User: Which surface of this target, a MazF family transcriptional regulator from Streptomyces, does my antibody Fv cover?

Target: MKRGDVWSLPDERHVLVVSLSGLDEAYGAVLGLVLHPAGRYPDTAMSVGIDTPIPCTAVAVNLQQLRAVRFAEATHQGTVDPATMARVDQALRAVLDL

Starting Fv: VH: QVQLQESGPGLVKPSETLSLTCTVSGFSISRGYWHWVRQAPGKGLEWLGVIASGGTTDYNTPFTSRLTISVDTSKNQFSLKLSSVTAADTAVYYCARGTTTWLDHWGQGTLVTVSS VL: EIVLTQSPDFQSVTPKEKVTITCRASQSVDIFLHWYQQKPDQSPKLLIKHATTLMSGIPSRFSGSGSGTDFTLTINSLEAEDAATYYCQQKVNDEMTFGQGTKLEIK

Structure prediction before any mutation:
Amino acid sequence: MKRGDVWSLPDERHVLVVSLSGLDEAYGAVLGLVLHPAGRYPDTAMSVGIDTPIPCTAVAVNLQQLRAVRFAEATHQGTVDPATMARVDQALRAVLDL
Amino acid sequence: QVQLQESGPGLVKPSETLSLTCTVSGFSISRGYWHWVRQAPGKGLEWLGVIASGGTTDYNTPFTSRLTISVDTSKNQFSLKLSSVTAADTAVYYCARGTTTWLDHWGQGTLVTVSS
Amino acid sequence: EIVLTQSPDFQSVTPKEKVTITCRASQSVDIFLHWYQQKPDQSPKLLIKHATTLMSGIPSRFSGSGSGTDFTLTINSLEAEDAATYYCQQKVNDEMTFGQGTKLEIK
């Protein structure tokens, strides 16, 4: 699993991978943001609107460890564009004080 | 229609290994998520772990040193082994199918008593 | 660990009454809260996924509501066959946990 990938999980969640690419193989888990439907959250410094691959909102404070088993029957939806990932990076740096 | 049936010994001695098998019919075990859950008499439900069709497992933290879940695709079965059992492991054991997060099909359950 | 606390532990109810069971999570589970029914001497049955979505074949008298930490299962016009223990359940992170259960009996 690569940083910036969006996956649909069998439990009907969508997840944006934000951890180092290949962490699932090395550690058995990734760090991700569970994505919310577009328009459900106000714009903030810590909430990033995403248009592609699916319309959604990523909330940086909701950073979670997701074990590899969750992805065993997941569907890859695509990858978030670099400009949007830069906004996600800024939100993550803000919540993590980096 | 998916059906699950637990089988195995109903009595296990302390310090031995509890071993159960779940036989699945109406669906191929080569896909899906296959869980074990238990319920001590008069108590609530406790999740033990899951195996995905490809063999990837996830175990509830208290059981990581004692629990093994495995799959036999040729028999359409998955199994539970819980080592070093005590009286606290006495429970009804359920096998179940679901996602990683909810369980939409359950077996009948089988009581396993741990006693000298 | 996310602890789910149900209220009440036990309730004796009259047929046709509206019944409300609550589930409180020790930290937010967003909408990822599910409800099960366990009739006496039977295995659990999934009623509701994602707080509000009724599973196929479940009577419309059952409904769920809530998000975050506070969730409610409602049975409108209780029927005798609804006598059971009800559990809430979550797996937002790596831990699957169940509430302690709410037993409903019919008077």

Model: It covers two neighbouring stretches: Pro10 to Arg13, which includes the acidic Asp11 and Glu12, and Gln65 to Glu73, where a strand leads into a short helix carrying Val69 and Arg70. All structures and binding changes here are computed predictions, not laboratory measurements.

Binder residues are marked HC for heavy chain or LC for light chain, and unmarked residues are the target's. Numbering is sequential along each chain. Each variant is built on and compared with the template, the best design so far.

User: What happens with LC lysine 49 to glutamate, lysine 91 to valine and asparagine 93 to tyrosine?

Model: Predicted affinity decreases sharply. LC Lys49 normally forms a salt bridge with Glu12, while the LC 91 and 93 backbones hydrogen-bond to Arg70. The variant cannot be placed reliably, so its contacts are unknown, though a glutamate could repel Glu12.

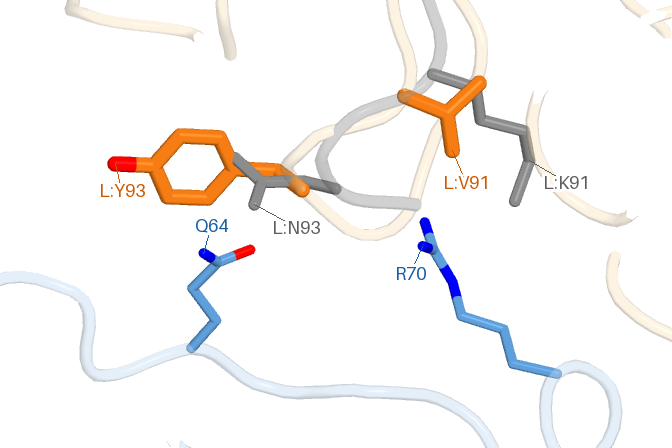
LC lysine 91 to valine and asparagine 93 to tyrosine near Gln64 and Arg70, with old side chains gray, new ones orange and target residues blue. Here and below, any dashes link polar atoms that lie close in one sampled model; a bond that most other predictions lack is treated as absent in the text.

User: And HC tryptophan 102 to tyrosine, with LC phenylalanine 32 to tyrosine and asparagine 93 to glycine?

Model: This is a far poorer predicted binder. In the template, HC Trp102 lies against Asp11 and Glu12, LC Phe32 meets Arg13, and the LC Asn93 backbone bonds to Arg70. No dependable arrangement emerges to show which substitution matters.

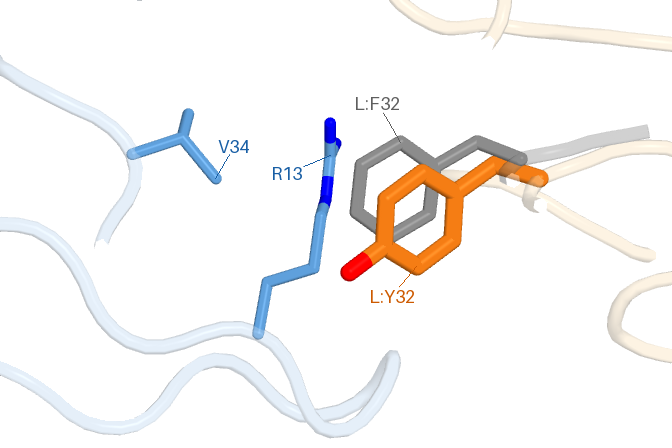
LC phenylalanine 32 to tyrosine, beside Arg13 and Val34.

User: What about HC alanine 52 to tryptophan, threonine 56 to tyrosine and threonine 100 to phenylalanine?

Model: The modelled interface deteriorates badly. HC Ala52 grazes Val69 and Ala72, HC Thr56 rests on Val69, and HC Thr100 on Arg70. Three aromatic side chains may crowd the helix, but the variant's placement is too uncertain to tell.

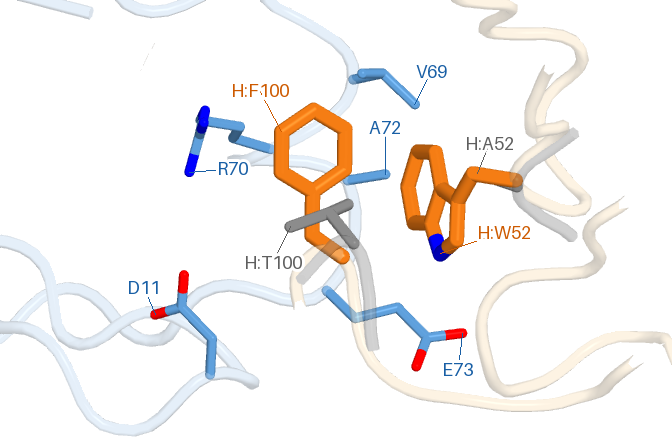
HC threonine 100 to phenylalanine and alanine 52 to tryptophan, overlaid on the template's pose near Val69, Arg70 and Ala72.

User: Suppose we change HC arginine 31 to tyrosine, tyrosine 33 to valine and serine 53 to asparagine?

Model: Predicted affinity is much lower. HC Tyr33 touches Pro10 and the helix and hydrogen-bonds to the backbone of Val69, Arg70 and Glu73. HC Ser53 bonds to Glu73, which HC Arg31 only brushes. Without a trustworthy model of the new contacts, the cause stays open.

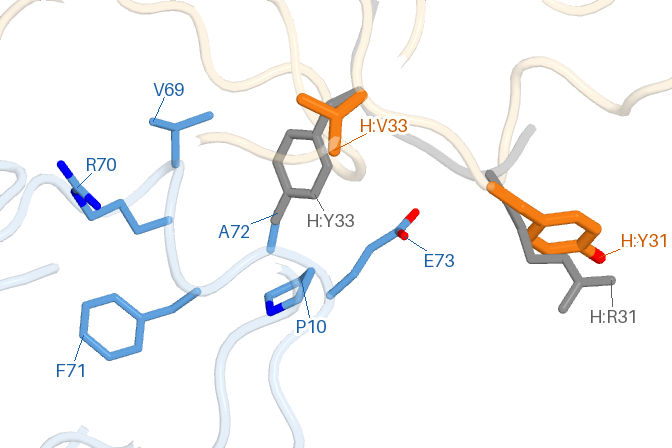
HC tyrosine 33 to valine and arginine 31 to tyrosine, overlaid on the template's pose near Pro10 and Val69 to Glu73.

User: What does LC lysine 91 to aspartate do?

Model: The modelled interface improves, and this variant becomes the template. The lysine, in CDR-L3, holds a positive charge close to Arg70. Aspartate keeps the backbone hydrogen bond there and forms salt bridges with both Arg13 and Arg70. Turning repulsion into attraction probably outweighs the loss of backbone bonds from LC Val92 and LC Asn93 to Arg70. LC Asp94 also gains a bond to the Arg67 backbone.

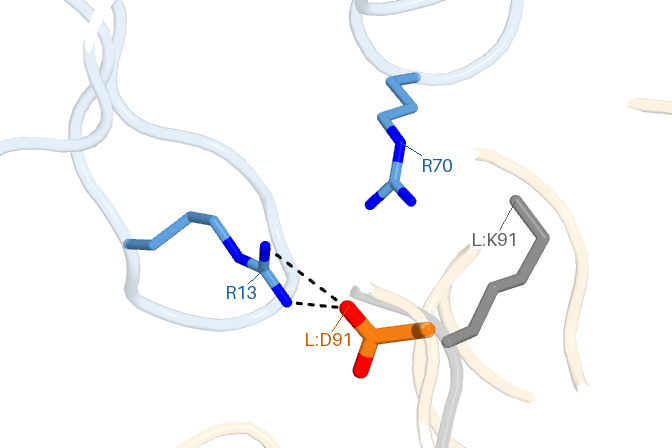
LC lysine 91 to aspartate, with Arg13 and Arg70.

User: And LC lysine 49 to tyrosine?

Model: Predicted affinity is about the same, so the template stays. This framework position trades its salt bridge with Glu12 for a hydrogen bond and packing, while HC Trp102 loses touch with Glu12. The exchange appears roughly even.

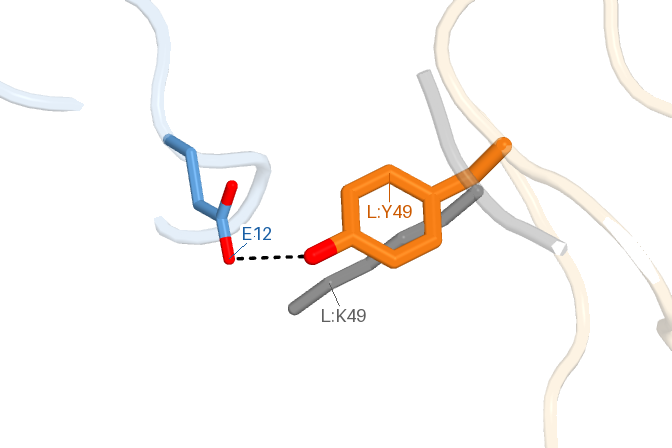
LC lysine 49 to tyrosine, beside Glu12.

User: How about LC aspartate 94 to glutamate?

Model: The modelled interface holds steady, and aspartate is kept. Either acid lies against Leu66 and Arg67, bonds to the Arg67 backbone and pairs with Arg70, so the extra length seems to add nothing.

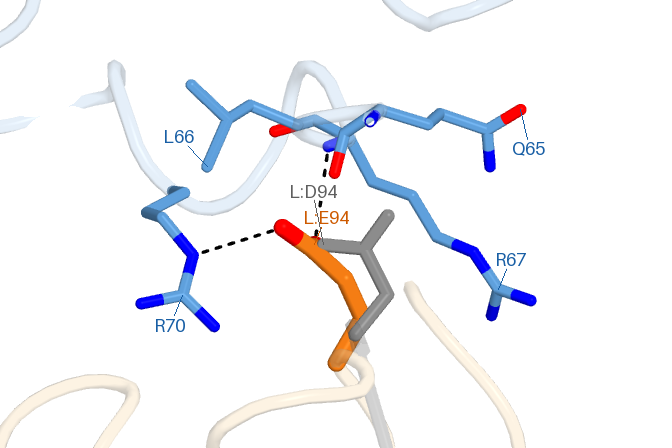
LC aspartate 94 to glutamate, near Leu66, Arg67 and Arg70.

User: What of HC arginine 31 to phenylalanine and serine 53 to arginine, with LC aspartate 94 to serine?

Model: It is a comparable predicted binder and is not adopted. Two salt bridges of the current template disappear, HC Arg31 with Glu73 and LC Asp94 with Arg70. HC Arg53 leans on Ala72 and Glu73 in place of serine's hydrogen bond, which might compensate.

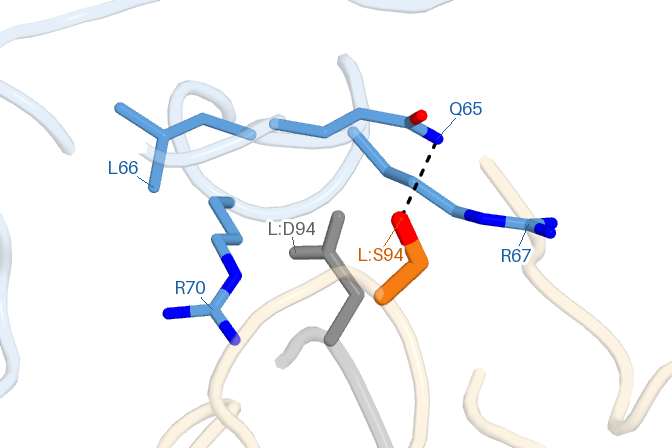
LC aspartate 94 to serine, near Leu66, Arg67 and Arg70.

User: And LC glutamate 95 to threonine?

Model: Predicted affinity hardly moves, and the template stands. Neither residue makes lasting contact with the target, although LC His50 loses its bond to the Asp11 backbone.

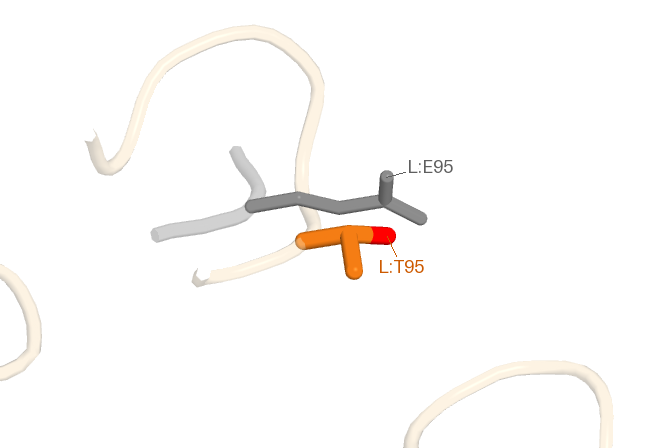
LC glutamate 95 to threonine, with no target residue near enough to draw.

User: What follows from HC threonine 56 to leucine with LC phenylalanine 32 to tyrosine?

Model: Predicted affinity increases, and both substitutions enter the template. Their partners are unchanged: Val69 for HC 56, Arg13 and Val34 for LC 32. Elsewhere LC His50 gains contact with Glu12, while HC Tyr33 and HC Thr100 let go of Val69. Leucine may suit the nonpolar valine, and tyrosine the polar surroundings of Arg13, but the contacts do not settle the cause.

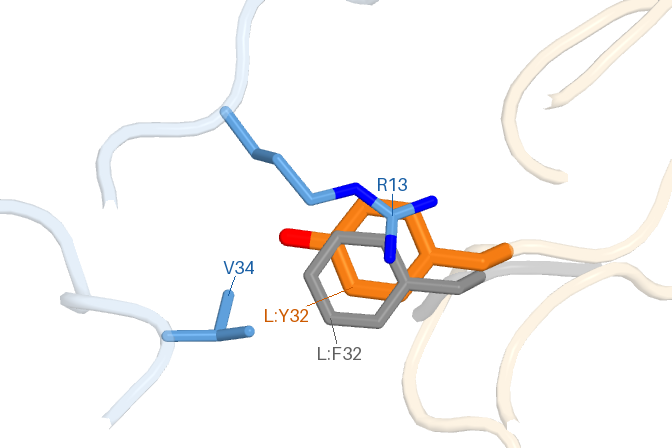
LC phenylalanine 32 to tyrosine, with Arg13 and Val34.

User: What about LC histidine 50 to lysine?

Model: The modelled interface is no better or worse, so histidine remains. A salt bridge with Glu12 replaces packing on that residue and a bond to the Asp11 backbone. HC Arg31 loses its pairing with Glu73, and HC Thr99 its contact with Asp11.

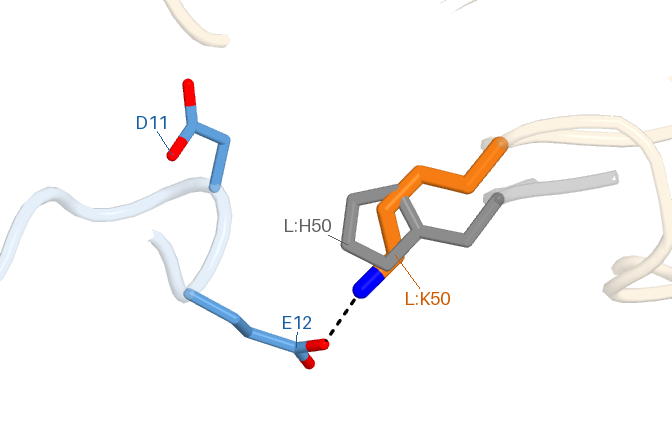
LC histidine 50 to lysine, beside Asp11 and Glu12.

User: And HC tyrosine 33 to phenylalanine, with LC tyrosine 32 to phenylalanine and aspartate 94 to proline?

Model: Predicted affinity stays level, and nothing carries forward. HC Phe33 still covers Pro10 and Ala72 but lacks tyrosine's hydrogen bonds. LC Phe32 keeps the same partners, and LC Pro94 gives up the Arg70 salt bridge. New contacts, HC Thr100 with Val69 and LC Asp30 with Asn62, may offset the losses.

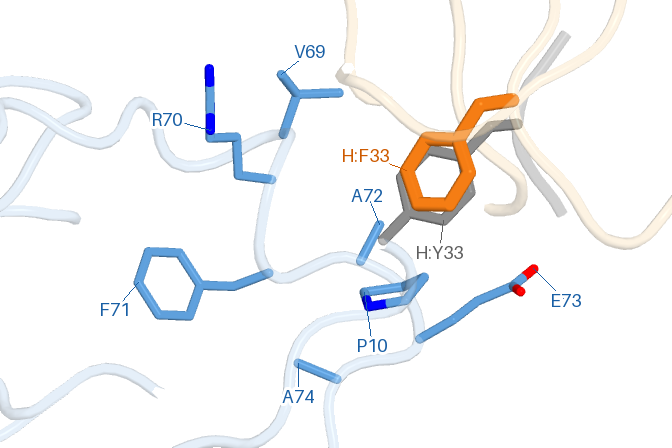
HC tyrosine 33 to phenylalanine, near Pro10 and Val69 to Ala74.

User: Suppose we combine HC tyrosine 33 to arginine with LC aspartate 30 to serine and lysine 49 to arginine?

Model: That gives a much poorer predicted binder, which is set aside. HC Arg33 still reaches Pro10 and bonds to the helix backbone, but no longer packs against Ala72 and Glu73. LC Ser30 loses a faint contact with His36, and LC Arg49 keeps the Glu12 salt bridge. A positive charge at HC 33, near Arg70, is a plausible cause, though it is not tested alone.

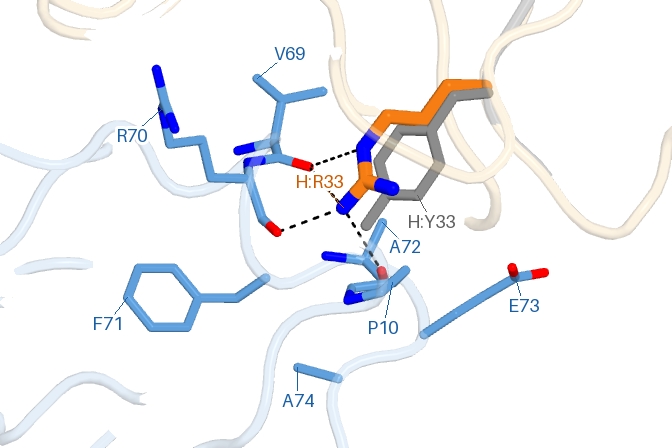
HC tyrosine 33 to arginine, near Pro10 and Val69 to Ala74.

User: What does HC arginine 31 to glutamine do?

Model: Predicted affinity is essentially unchanged, as is the template. Glutamine only skims Glu73, where arginine forms a salt bridge, suggesting that this pairing contributes little.

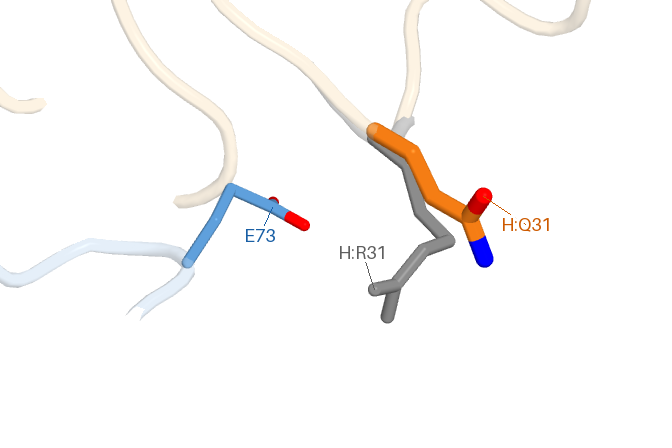
HC arginine 31 to glutamine, beside Glu73.

User: And HC arginine 31 to lysine?

Model: It is a similar predicted binder, so the template holds. Lysine keeps the charge but also loses the Glu73 salt bridge, and LC His50 slips off Glu12.

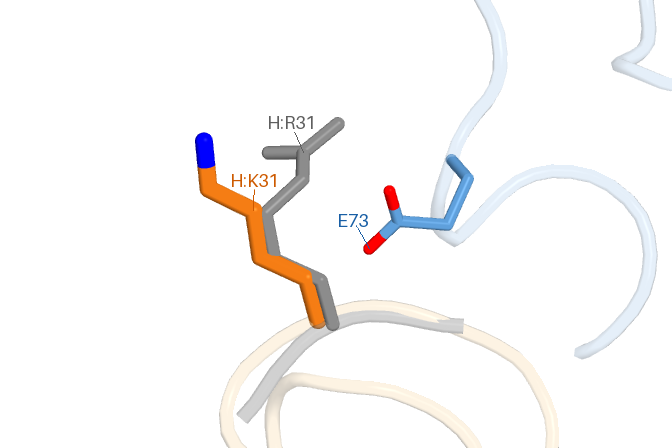
HC arginine 31 to lysine, beside Glu73.

User: What about HC arginine 31 to lysine and threonine 101 to serine, with LC valine 92 to asparagine?

Model: Predicted affinity is higher, and all three join the template. LC Val92 scarcely reaches Arg70, whereas LC Asn92 makes a backbone hydrogen bond to Gln64. HC Ser101 sits against Asp11 as threonine does, and HC Lys31 gives up the Glu73 salt bridge. Around them, HC Thr100 gains a bond to Arg70, HC Tyr33 regains Val69, the LC Asp91 backbone switches from Arg70 to Arg13, and LC Asp94 leaves Arg67. Since the lysine alone is neutral, the gain probably involves one or both of the other substitutions.

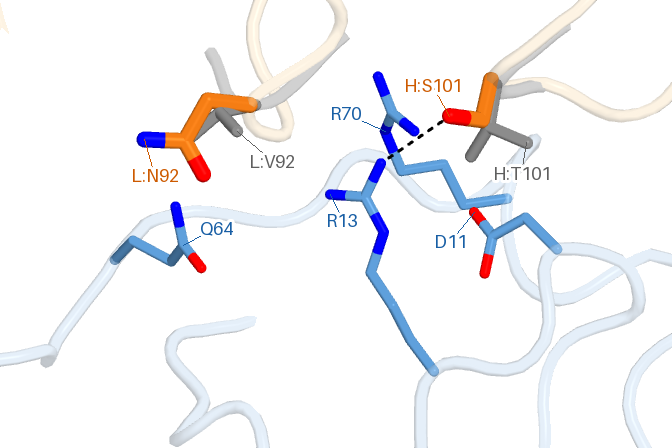
HC threonine 101 to serine and LC valine 92 to asparagine, with Asp11, Arg13, Gln64 and Arg70.

User: And HC glycine 32 to arginine and tyrosine 33 to asparagine, with LC asparagine 92 to tyrosine?

Model: The modelled interface fares about the same, and the template is retained. HC 32 and LC 92 keep their bonds to Glu73 and Gln64, presumably because these use the backbone. HC Asn33 loses most of tyrosine's contacts and HC Ser53 its bond to Glu73, while HC Ser101 gains one to Asp11. The contacts do not readily explain why this costs so little.

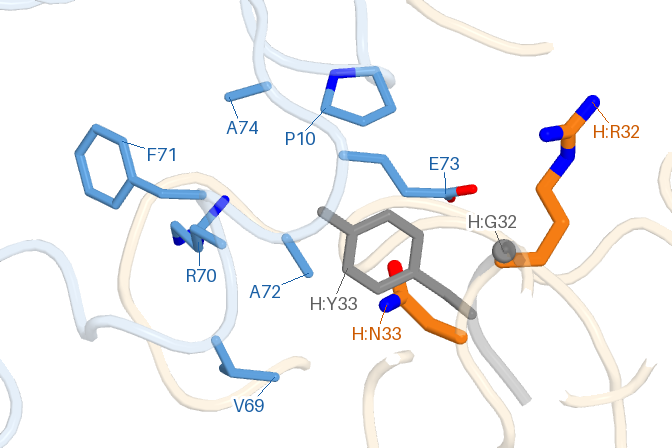
HC tyrosine 33 to asparagine and glycine 32 to arginine, near Pro10 and Val69 to Ala74.

User: Which design comes out best overall?

Model: The best is the current template: VH: QVQLQESGPGLVKPSETLSLTCTVSGFSISKGYWHWVRQAPGKGLEWLGVIASGGLTDYNTPFTSRLTISVDTSKNQFSLKLSSVTAADTAVYYCARGTTSWLDHWGQGTLVTVSS VL: EIVLTQSPDFQSVTPKEKVTITCRASQSVDIYLHWYQQKPDQSPKLLIKHATTLMSGIPSRFSGSGSGTDFTLTINSLEAEDAATYYCQQDNNDEMTFGQGTKLEIK

It carries HC Lys31, HC Leu56, HC Ser101, LC Tyr32, LC Asp91 and LC Asn92. It is a far better predicted binder than the start, with a confidently modelled interface.

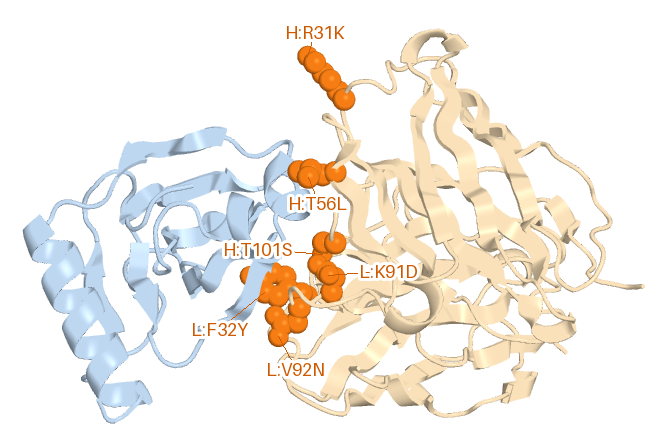
The whole final complex, with the target pale blue, the binder pale orange and side chains that differ from the start as orange spheres.

User: So what does this target want from a binder?

Model: Most clearly, the predictions favor an acidic side chain at LC 91, pairing with Arg13 and Arg70. They also favor leucine at HC 56 against Val69 together with tyrosine at LC 32 against Arg13, and the combination that includes the small polar HC Ser101 by Asp11 and LC Asn92 by Gln64.

HC 99, 101 and 102 cover Pro10 to Glu12, HC Asp58 pairs with Arg67, and LC 49 meets Glu12 about equally well with a positive charge or a tyrosine. HC Tyr33 spans Pro10 and the helix, although phenylalanine and asparagine are tolerated in combinations. HC 31 and LC 50, 94 and 95 leave room for variation.

The predictions argue against lysine at LC 91. Less certainly, because these appear only in groups, they disfavor arginine or valine at HC 33, an acid facing Glu12, replacing LC Asn93 or HC Trp102, and crowding several large aromatics against the helix.